# A nanobody at the surface of RlmH

The binder covers a surface of helices, strands and loops on the target, the 23S rRNA methyltransferase RlmH from a Candidatus Woesearchaeota archaeon. Leucines and aromatic rings lie here among long, charged side chains and accessible stretches of backbone. The binder is a nanobody of 112 residues. None of its versions has been made or tested, so all structures and binding effects are computed.

Target sequence: MLTILSVGKPKSYRAQIGEYLQRTGRYRPINAIAVKEGKGQNEEIVKKKEGERLLERAGDGFIIALHETGRQYDSPAFSRLLQKHQSMTFIIGGAFGLSEEVMEKAHLQLSLCAMTLQHELALLVLLEQIYRGCTILKGEKYHK

Starting nanobody: EVQLVESGGGLVQAGGSLRLSCVASGIISDKYTLAWYRQPPGNERDWVATINPYGTHYADSVKGRFTVSRDNAKNTLYLQMNSLEPEDTATYYCWDYNRFIWGQGTLVTVSS

Structure prediction before any mutation:
């Protein structure tokens, strides 16, 4: 089971996010859950509230937090990561990022690239790479 | 090519302790995520413990008895195993999440 936790419902990329969830579901059970955004302008309060909501849904699986300090993989290496645990949870922060509590609970920190991505775009990129990873594991032609 | 070499396994009586070492032939740093896995006889390779930049994590079956640590100056990952039980009998492997490499394993046998 793959669980994808993010903050805020998708707006700009809703259709594309849905497409990759559907495609990935043919290879492996996948569930995407959006928690409510924290309210206010105080970054630490917002991050803490969002972190609590994310951790309530994280479950007992292997937890991977998306963060700029995380490890970057190429697509073949990422496919091998997907294979390493049957139950995995990916966590994507909101506009202010992830709380320290979420980072401490995560088993692995992942970076998608050296550049900063807007959080909904990061969700879309993650989902495309998960799908790509599934095709690599099955030996299909999508990845070149 | 970086390699990982485990050592410190052996025969120990239940209740005893062992310290495993995993020496990397290349640099490991605070930013690396490293892990111990174990494979009991006739079973799959199971996750035991992880150390990453933010802390350590343990499987429920070893929590409170095992401690993972590292010495970056020596490029070495450690697993301190206390209060060993026969169920801890396995081949123990270190794993590097940054390089996607395994060590060759070290056998731990816990007798009654």
């Amino acid at each position: 089971m793959l669980t994808i936790l993010s903050v805020g419902k998708p707006k700009s990329y809703r259709a594309q996010i849905g497409e990759y969830l559907q495609r990935t579901g043919r290879y492996r059970p996948i569930n995407a859950i959006a928690v409510k955004e924290g309210k206010g302008q105080n970054e630490e309060i917002v991050k803490k509230k969002e972190g609590e909501r994310l951790l309530e849904r994280a479950g007992d699986g292997f937890i991977i937090a998306l963060h700029e300090t995380g490890r970057q993989y190429d697509s073949p290496a990422f496919s091998r990561l997907l294979q390493k645990h049957q139950s995995m949870t990916f966590i994507i922060g909101g506009a202010f990022g992830l709380s320290e509590e979420v980072m401490e609970k995560a088993h692995l920190q992942l970076s998608l690239c050296a550049m900063t991505l807007q959080h909904e775009l990061a969700l879309l990129v993650l989902l495309e790479q998960i799908y790509r990873g599934c095709t690599i594991l099955k030996g299909e032609k999508y990845h070149k | 090519e970086v390699q990982l070499v485990e050592s410190g396994g052996g025969l120990v009586q239940a209740g005893g302790s062992l310290r495993l070492s995993c020496v990397a032939s290349g640099i490991i740093s605070d930013k690396y995520t490293l892990a111990w896995y174990r494979q009991p006889p006739g079973n799959e390779r199971d996750w035991v413990a992880t150390i990453n930049p933010y802390g350590t994590h343990y499987a429920d079956s070893v929590k409170g008895r095992f401690t993972v640590s590292r010495d970056n100056a020596k490029n070495t990952l450690y697993l301190q195993m206390n209060s060993l039980e026969p169920e801890d009998t396995a081949t123990y492997y270190c794993w590097d999440y940054n390089r996607f490499i395994w060590g060759q394993g070290t056998l731990v046998t816990v007798s009654s």

Residues are numbered sequentially along each chain, not by an antibody scheme. Each mutant is built from and compared with the parent, the best design up to that point.

## CDR3 and the target surface from Arg71 to Leu81

Is F100M a gain-of-affinity substitution?

Prediction: Yes, affinity improves greatly. The binder's Phe100, in CDR3, rests against target Tyr73, Ala77, Arg80 and Leu81, and methionine keeps all of these partners. Elsewhere, the binder's framework Trp47 gains contact with target His85. A flexible, nonpolar chain may fit this largely helical patch better than a rigid ring, letting the nanobody settle differently. This mutant becomes the parent.

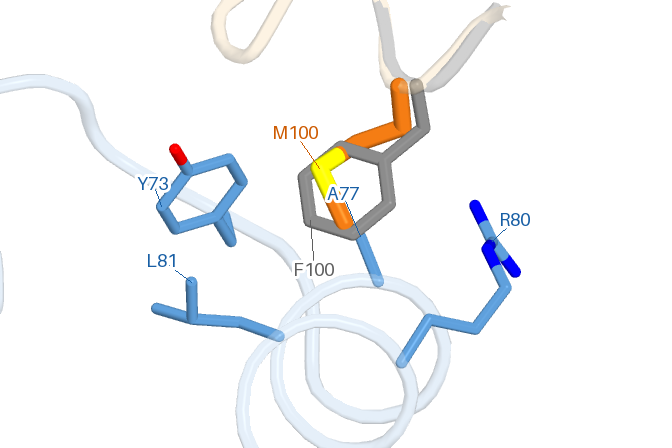
F100M beside target Tyr73, Ala77, Arg80 and Leu81, with the old side chain gray, the new one orange and target residues blue. Throughout, dashed lines are the polar contacts of just the one model drawn; the text follows the consensus of the predictions, so the two can differ.

Does combining N98D with M100F leave binding unchanged?

Prediction: No, binding goes down sharply. In CDR3, Asn98 lies against target Arg71 and hydrogen-bonds to it through the binder's backbone. Aspartate keeps the packing but exchanges that bond for a salt bridge. Phe100 meets the same residues as methionine, while the binder's Trp47 loses target His85. Undoing F100M could account for the drop alone, so the effect of aspartate is uncertain.

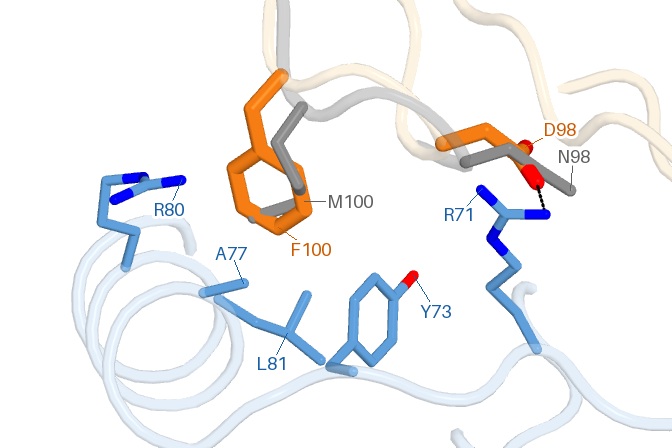
N98D and M100F with target Arg71, Tyr73, Ala77, Arg80 and Leu81.

## CDR2 beside target Thr69 and Met103

Should the Y54L mutant bind the target worse than the parent?

Prediction: Yes, far worse. The binder's Tyr54, in CDR2, hydrogen-bonds to target Thr69 and lies against Met103, Glu104 and Gln109. Leucine is hydrophobic but offers neither a flat ring nor a hydroxyl, which may explain the loss. The mutant cannot be placed reliably on the target, so its contacts are unknown.

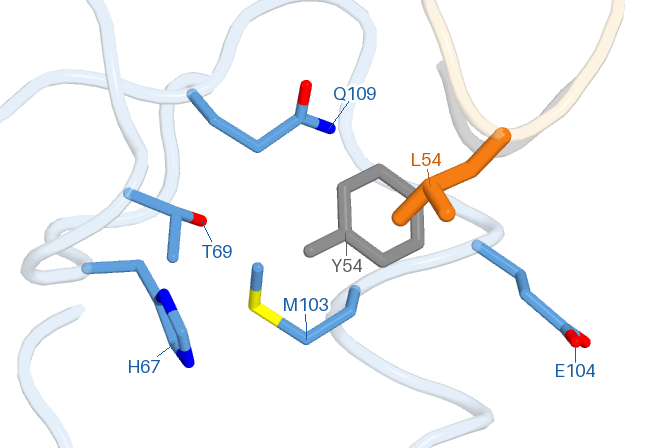
Y54L with target His67, Thr69, Met103, Glu104 and Gln109.

Should Y54W be avoided?

Prediction: Yes, binding drops. Tryptophan at binder position 54 still touches target Met103 and Gln109, but the hydrogen bond to Thr69 and the contact with Glu104 disappear. The penalty is milder than with leucine, suggesting that an aromatic face preserves part of what tyrosine supplies.

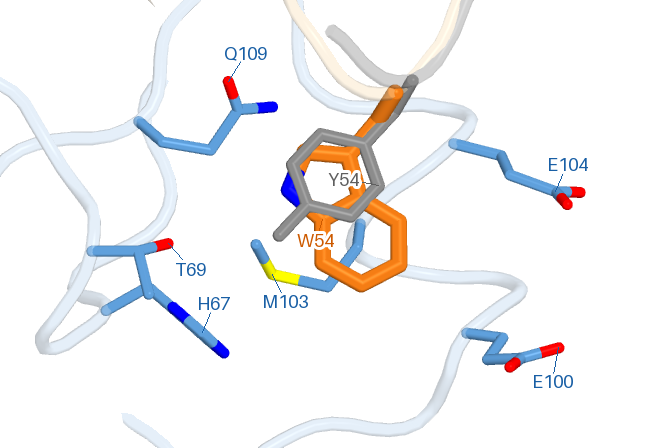
Y54W among target His67, Thr69, Glu100, Met103, Glu104 and Gln109.

Does Y54F reduce the binder's affinity for the target?

Prediction: Yes, affinity seems to decrease. Phenylalanine also keeps target Met103 and Gln109 while losing Thr69 and Glu104. Because this change removes only the hydroxyl, it is the clearest sign that the group matters, probably by bonding to Thr69 and holding the ring in position. The parent keeps Tyr54.

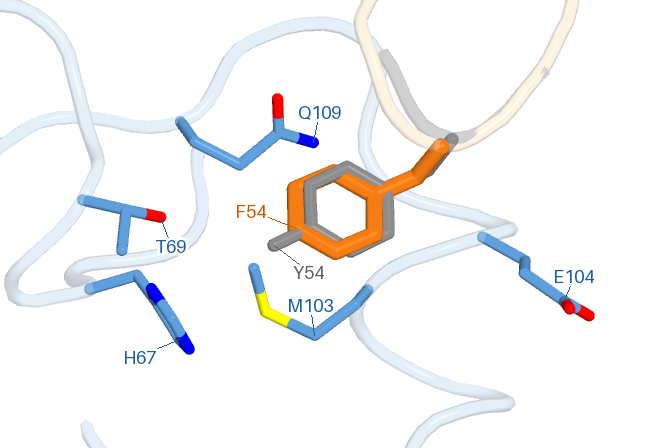
Y54F beside target His67, Thr69, Met103, Glu104 and Gln109.

## The CDR loops around target Lys84 and Leu108

Do N52K and Y97H together bring a gain in affinity?

Prediction: No, they reduce affinity greatly. In the parent, Asn52 of CDR2 hydrogen-bonds to the backbone of target Ala106 and His107. Tyr97 of CDR3 nestles among target Phe62, Leu81, Lys84 and Leu108, bonds to His85, and uses its own backbone to bond to Tyr73. The mutant has no dependable bound arrangement. Lysine may be too long for the first site and histidine too polar for the second, but their effects cannot be separated.

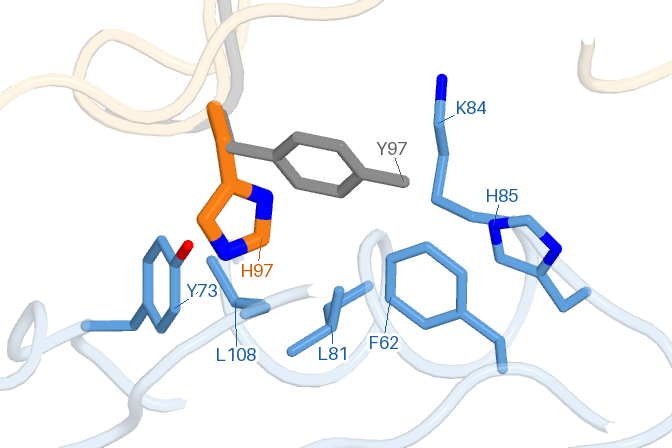
Y97H overlaid on the parent's pose, with target Phe62, Tyr73, Leu81, Lys84, His85 and Leu108.

Is binding unchanged by Y54S with Y97I?

Prediction: No, binding falls steeply. How this mutant sits on the target is unclear. Serine is probably too short to span the binder's Tyr54 site between target Thr69 and Met103, and branched isoleucine may fit poorly where Tyr97 meets target Phe62, Leu81 and Leu108. Both rings go at once, so neither change can take the blame alone.

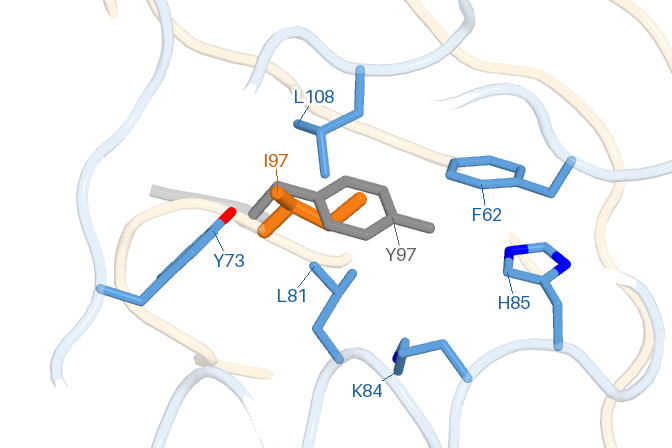
Y97I overlaid on the parent's pose, near target Phe62, Leu81, His85 and Leu108.

Would a mutant carrying P53T and W95Q bind worse than the parent?

Prediction: Yes, much worse. The binder's Pro53, in CDR2, only grazes target Gln109, while Trp95, in CDR3, leans on target Lys84. No trustworthy placement emerges for the mutant. Glutamine lacks the broad face that tryptophan offers a lysine chain, and threonine might loosen CDR2; either could contribute.

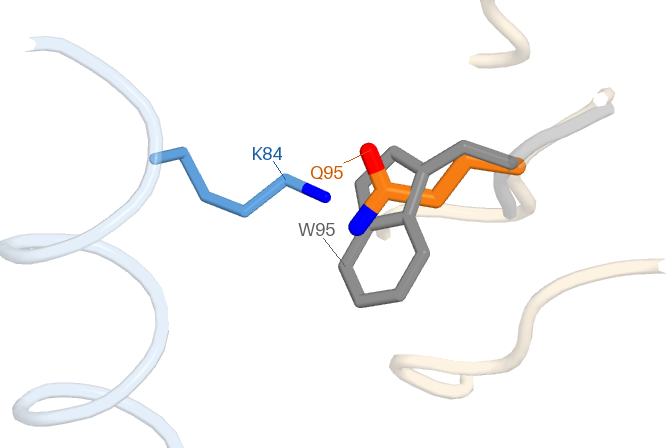
W95Q overlaid on the parent's pose, beside target Lys84.

Should the pairing of H57K and Y97T be avoided?

Prediction: Yes, binding drops heavily. In CDR2, His57 hydrogen-bonds to the backbone of target Glu104 and Ala106 and lies along Lys105, Ala106 and His107. Lysine is unlikely to copy that geometry and brings positive charge near target Lys105. Threonine at binder position 97 would cover less of the hydrophobic patch than tyrosine. Both explanations are tentative, since the mutant's position on the target is unresolved.

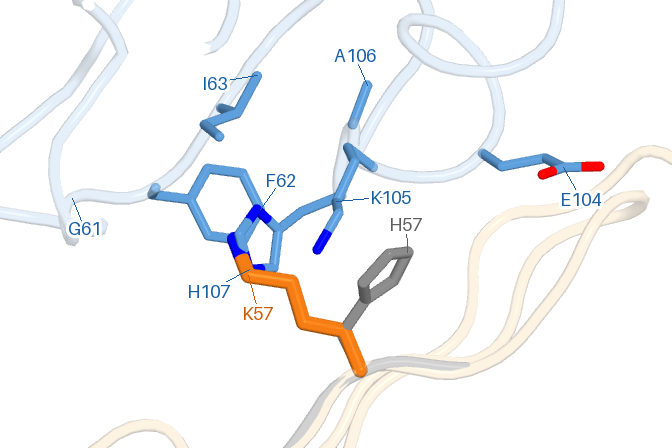
H57K overlaid on the parent's pose, with target Phe62, Glu104, Lys105, Ala106 and His107.

Do W95I and N98Q together reduce affinity?

Prediction: Yes, affinity seems to decrease greatly. Both CDR3 positions keep their partners: Ile95 touches target Lys84, and Gln98 retains the packing and backbone hydrogen bond with target Arg71. The losses appear elsewhere, as the binder's Trp47 parts from target His85 and its His57 stops packing against target Ala106. The nanobody may shift a little, but the local contacts do not explain so large a decline.

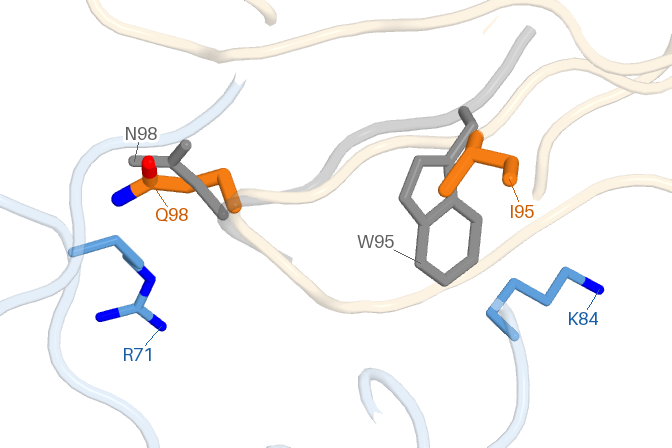
W95I and N98Q with target Arg71 and Lys84.

Is T33Q with Y54W a gain-of-affinity combination?

Prediction: No, affinity is much reduced. The parent's Thr33, in CDR1, sits against target Leu108, and its Tyr54 bonds to target Thr69. The mutant's contacts cannot be assigned with confidence. Y54W alone costs less in the same parent, which suggests that the longer, polar glutamine adds a penalty, perhaps by crowding Leu108.

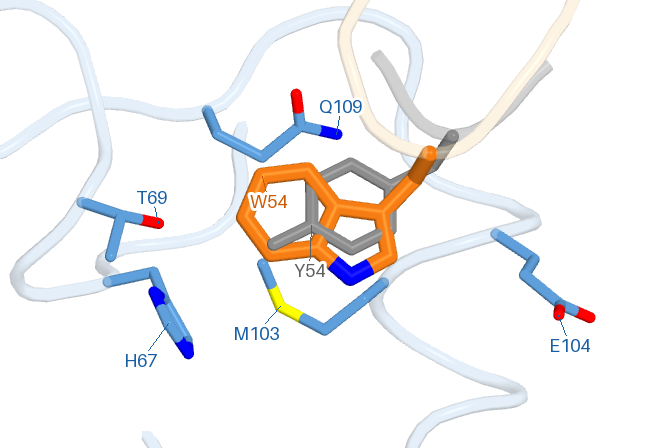
Y54W with target His67, Thr69, Met103, Glu104 and Gln109.

Do G55A and Y97F together leave binding unchanged?

Prediction: No, binding goes up. In CDR2, Gly55 has no lasting contact with the target, whereas alanine, with its added methyl group, reaches target Glu104. Nearby, the binder's His57 gains a hydrogen bond to the backbone of target Lys105, though it stops packing against Ala106. In CDR3, Phe97 keeps target Phe62, Leu81 and Leu108 and the backbone bond to Tyr73, while giving up Lys84 and the bond to His85.

Alanine may seat CDR2 more snugly, and a plain ring may suffice for the hydrophobic patch, but neither change is tested alone. Both join Met100 in the new parent.

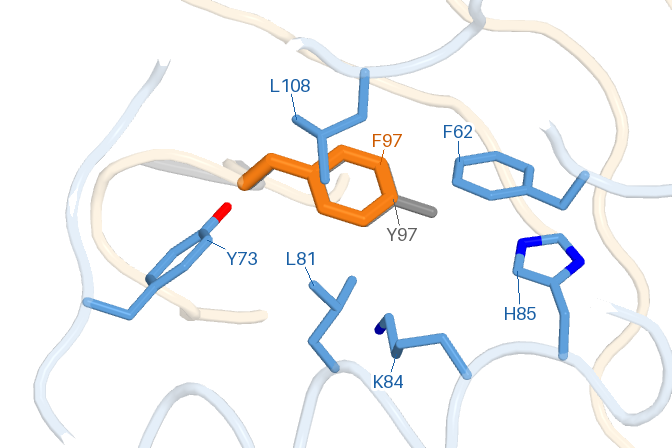
Y97F among target Phe62, Tyr73, Leu81, Lys84, His85 and Leu108.

Should a mutant with Y54Q and F97Y bind worse than this parent?

Prediction: Yes, by a wide margin. The binder's Gln54 loses the hydrogen bond to target Thr69 and merely brushes Met103, Glu104 and Gln109. Its Tyr97 keeps the contacts of phenylalanine and recovers the bond to target His85. The lost contacts and the earlier changes at position 54 make glutamine the likelier cause, although F97Y may contribute.

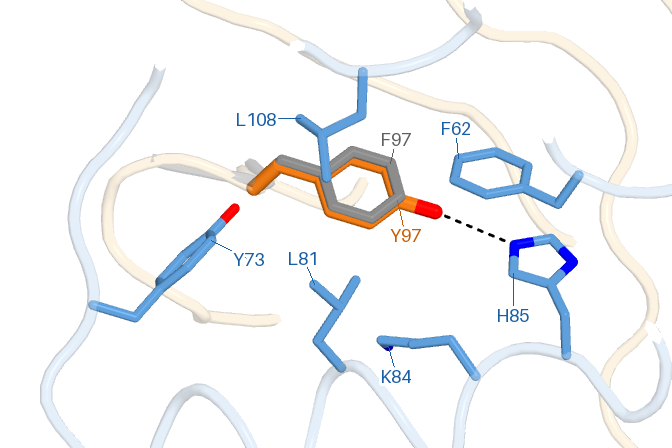
F97Y beside target Phe62, Tyr73, Leu81, Lys84, His85 and Leu108.

Is F97L a change to avoid?

Prediction: Yes, binding drops sharply. The binder's Phe97 lies against target Phe62, Leu81 and Leu108, and with leucine in its place no convincing complex emerges. This single change suggests that hydrophobic character is not enough here, and that the patch prefers the breadth and flatness of a six-membered aromatic ring.

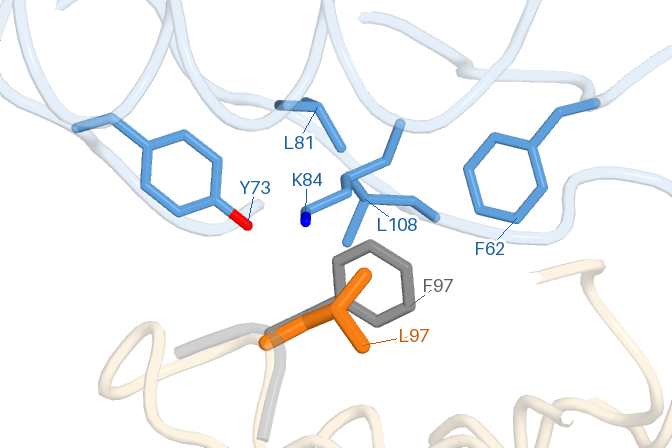
F97L with target Phe62, Tyr73, Leu81, Lys84 and Leu108.

Does P53H lower the binder's affinity?

Prediction: No, affinity seems about steady. The binder's Pro53 makes only glancing contact with target Gln109, and histidine finds no consistent partner. This CDR2 position apparently adds little to the interface directly, which may be why it tolerates so different a side chain. The parent keeps proline.

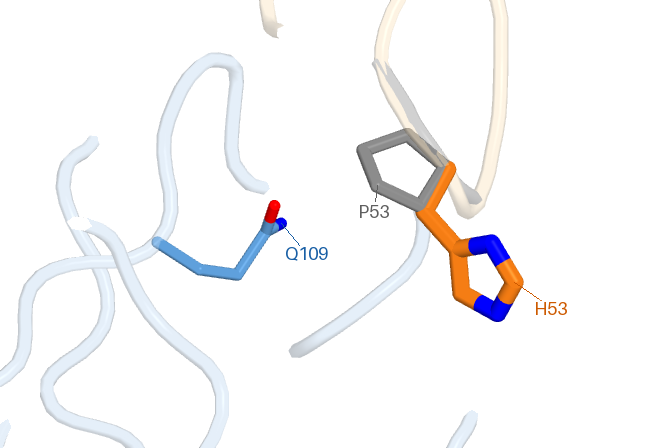
P53H beside target Gln109.

Does T33W combined with N52A give a gain in affinity?

Prediction: No, affinity falls greatly. Tryptophan puts a bulky ring where the binder's small Thr33 meets target Leu108, and alanine removes the amide with which Asn52 can bond to the backbone of target Ala106 and His107. Crowding, lost hydrogen bonds or both may be responsible, but the modelled complex is too uncertain to tell.

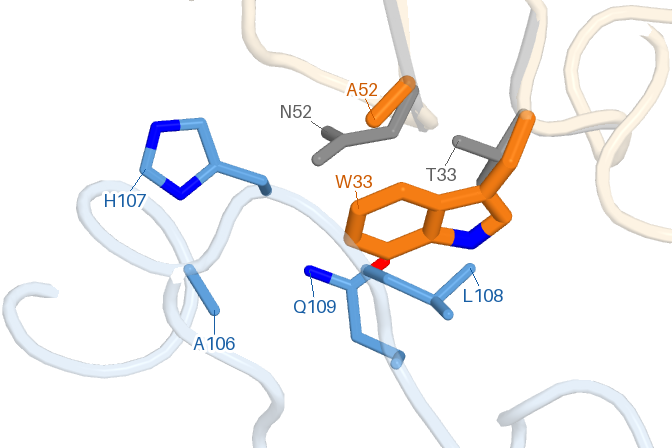
T33W and N52A overlaid on the parent's pose, with target Ala106, His107, Leu108 and Gln109.

## The whole interface

The best design carries G55A, Y97F and F100M. It is predicted to bind far better than the starting nanobody, and its interface is modelled with confidence.

Final nanobody: EVQLVESGGGLVQAGGSLRLSCVASGIISDKYTLAWYRQPPGNERDWVATINPYATHYADSVKGRFTVSRDNAKNTLYLQMNSLEPEDTATYYCWDFNRMIWGQGTLVTVSS

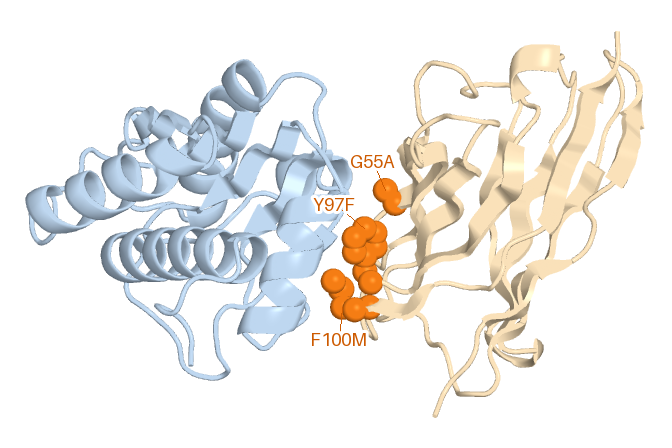
The final complex, with the target pale blue, the binder pale orange and the side chains changed by G55A, Y97F and F100M as orange spheres.

In the binder's CDR3, the predictions favor hydrophobic side chains of particular shapes. Position 97 suits an aromatic ring against target Phe62, Leu81 and Leu108, while position 100 does much better with flexible methionine than with phenylalanine. Phe97 is favored together with Ala55, which adds a contact with target Glu104.

In CDR2, they favor tyrosine at position 54, with a ring for packing and a hydroxyl for target Thr69. They also support keeping the binder's Asn52 and His57 as partners for the target backbone, its compact Thr33 beside target Leu108, and its Trp95 and Asn98 against target Lys84 and Arg71, although these positions are changed only in pairs. The binder's framework Tyr37, Trp47 and Trp102, never varied, add aromatic contacts around target Lys84, His85 and His107, and its position 53 appears to allow some freedom.

The predictions disfavor replacing Tyr54 even with another aromatic residue, putting leucine at position 97, and making combined changes that enlarge Thr33 or remove the side chains that bond to the target backbone.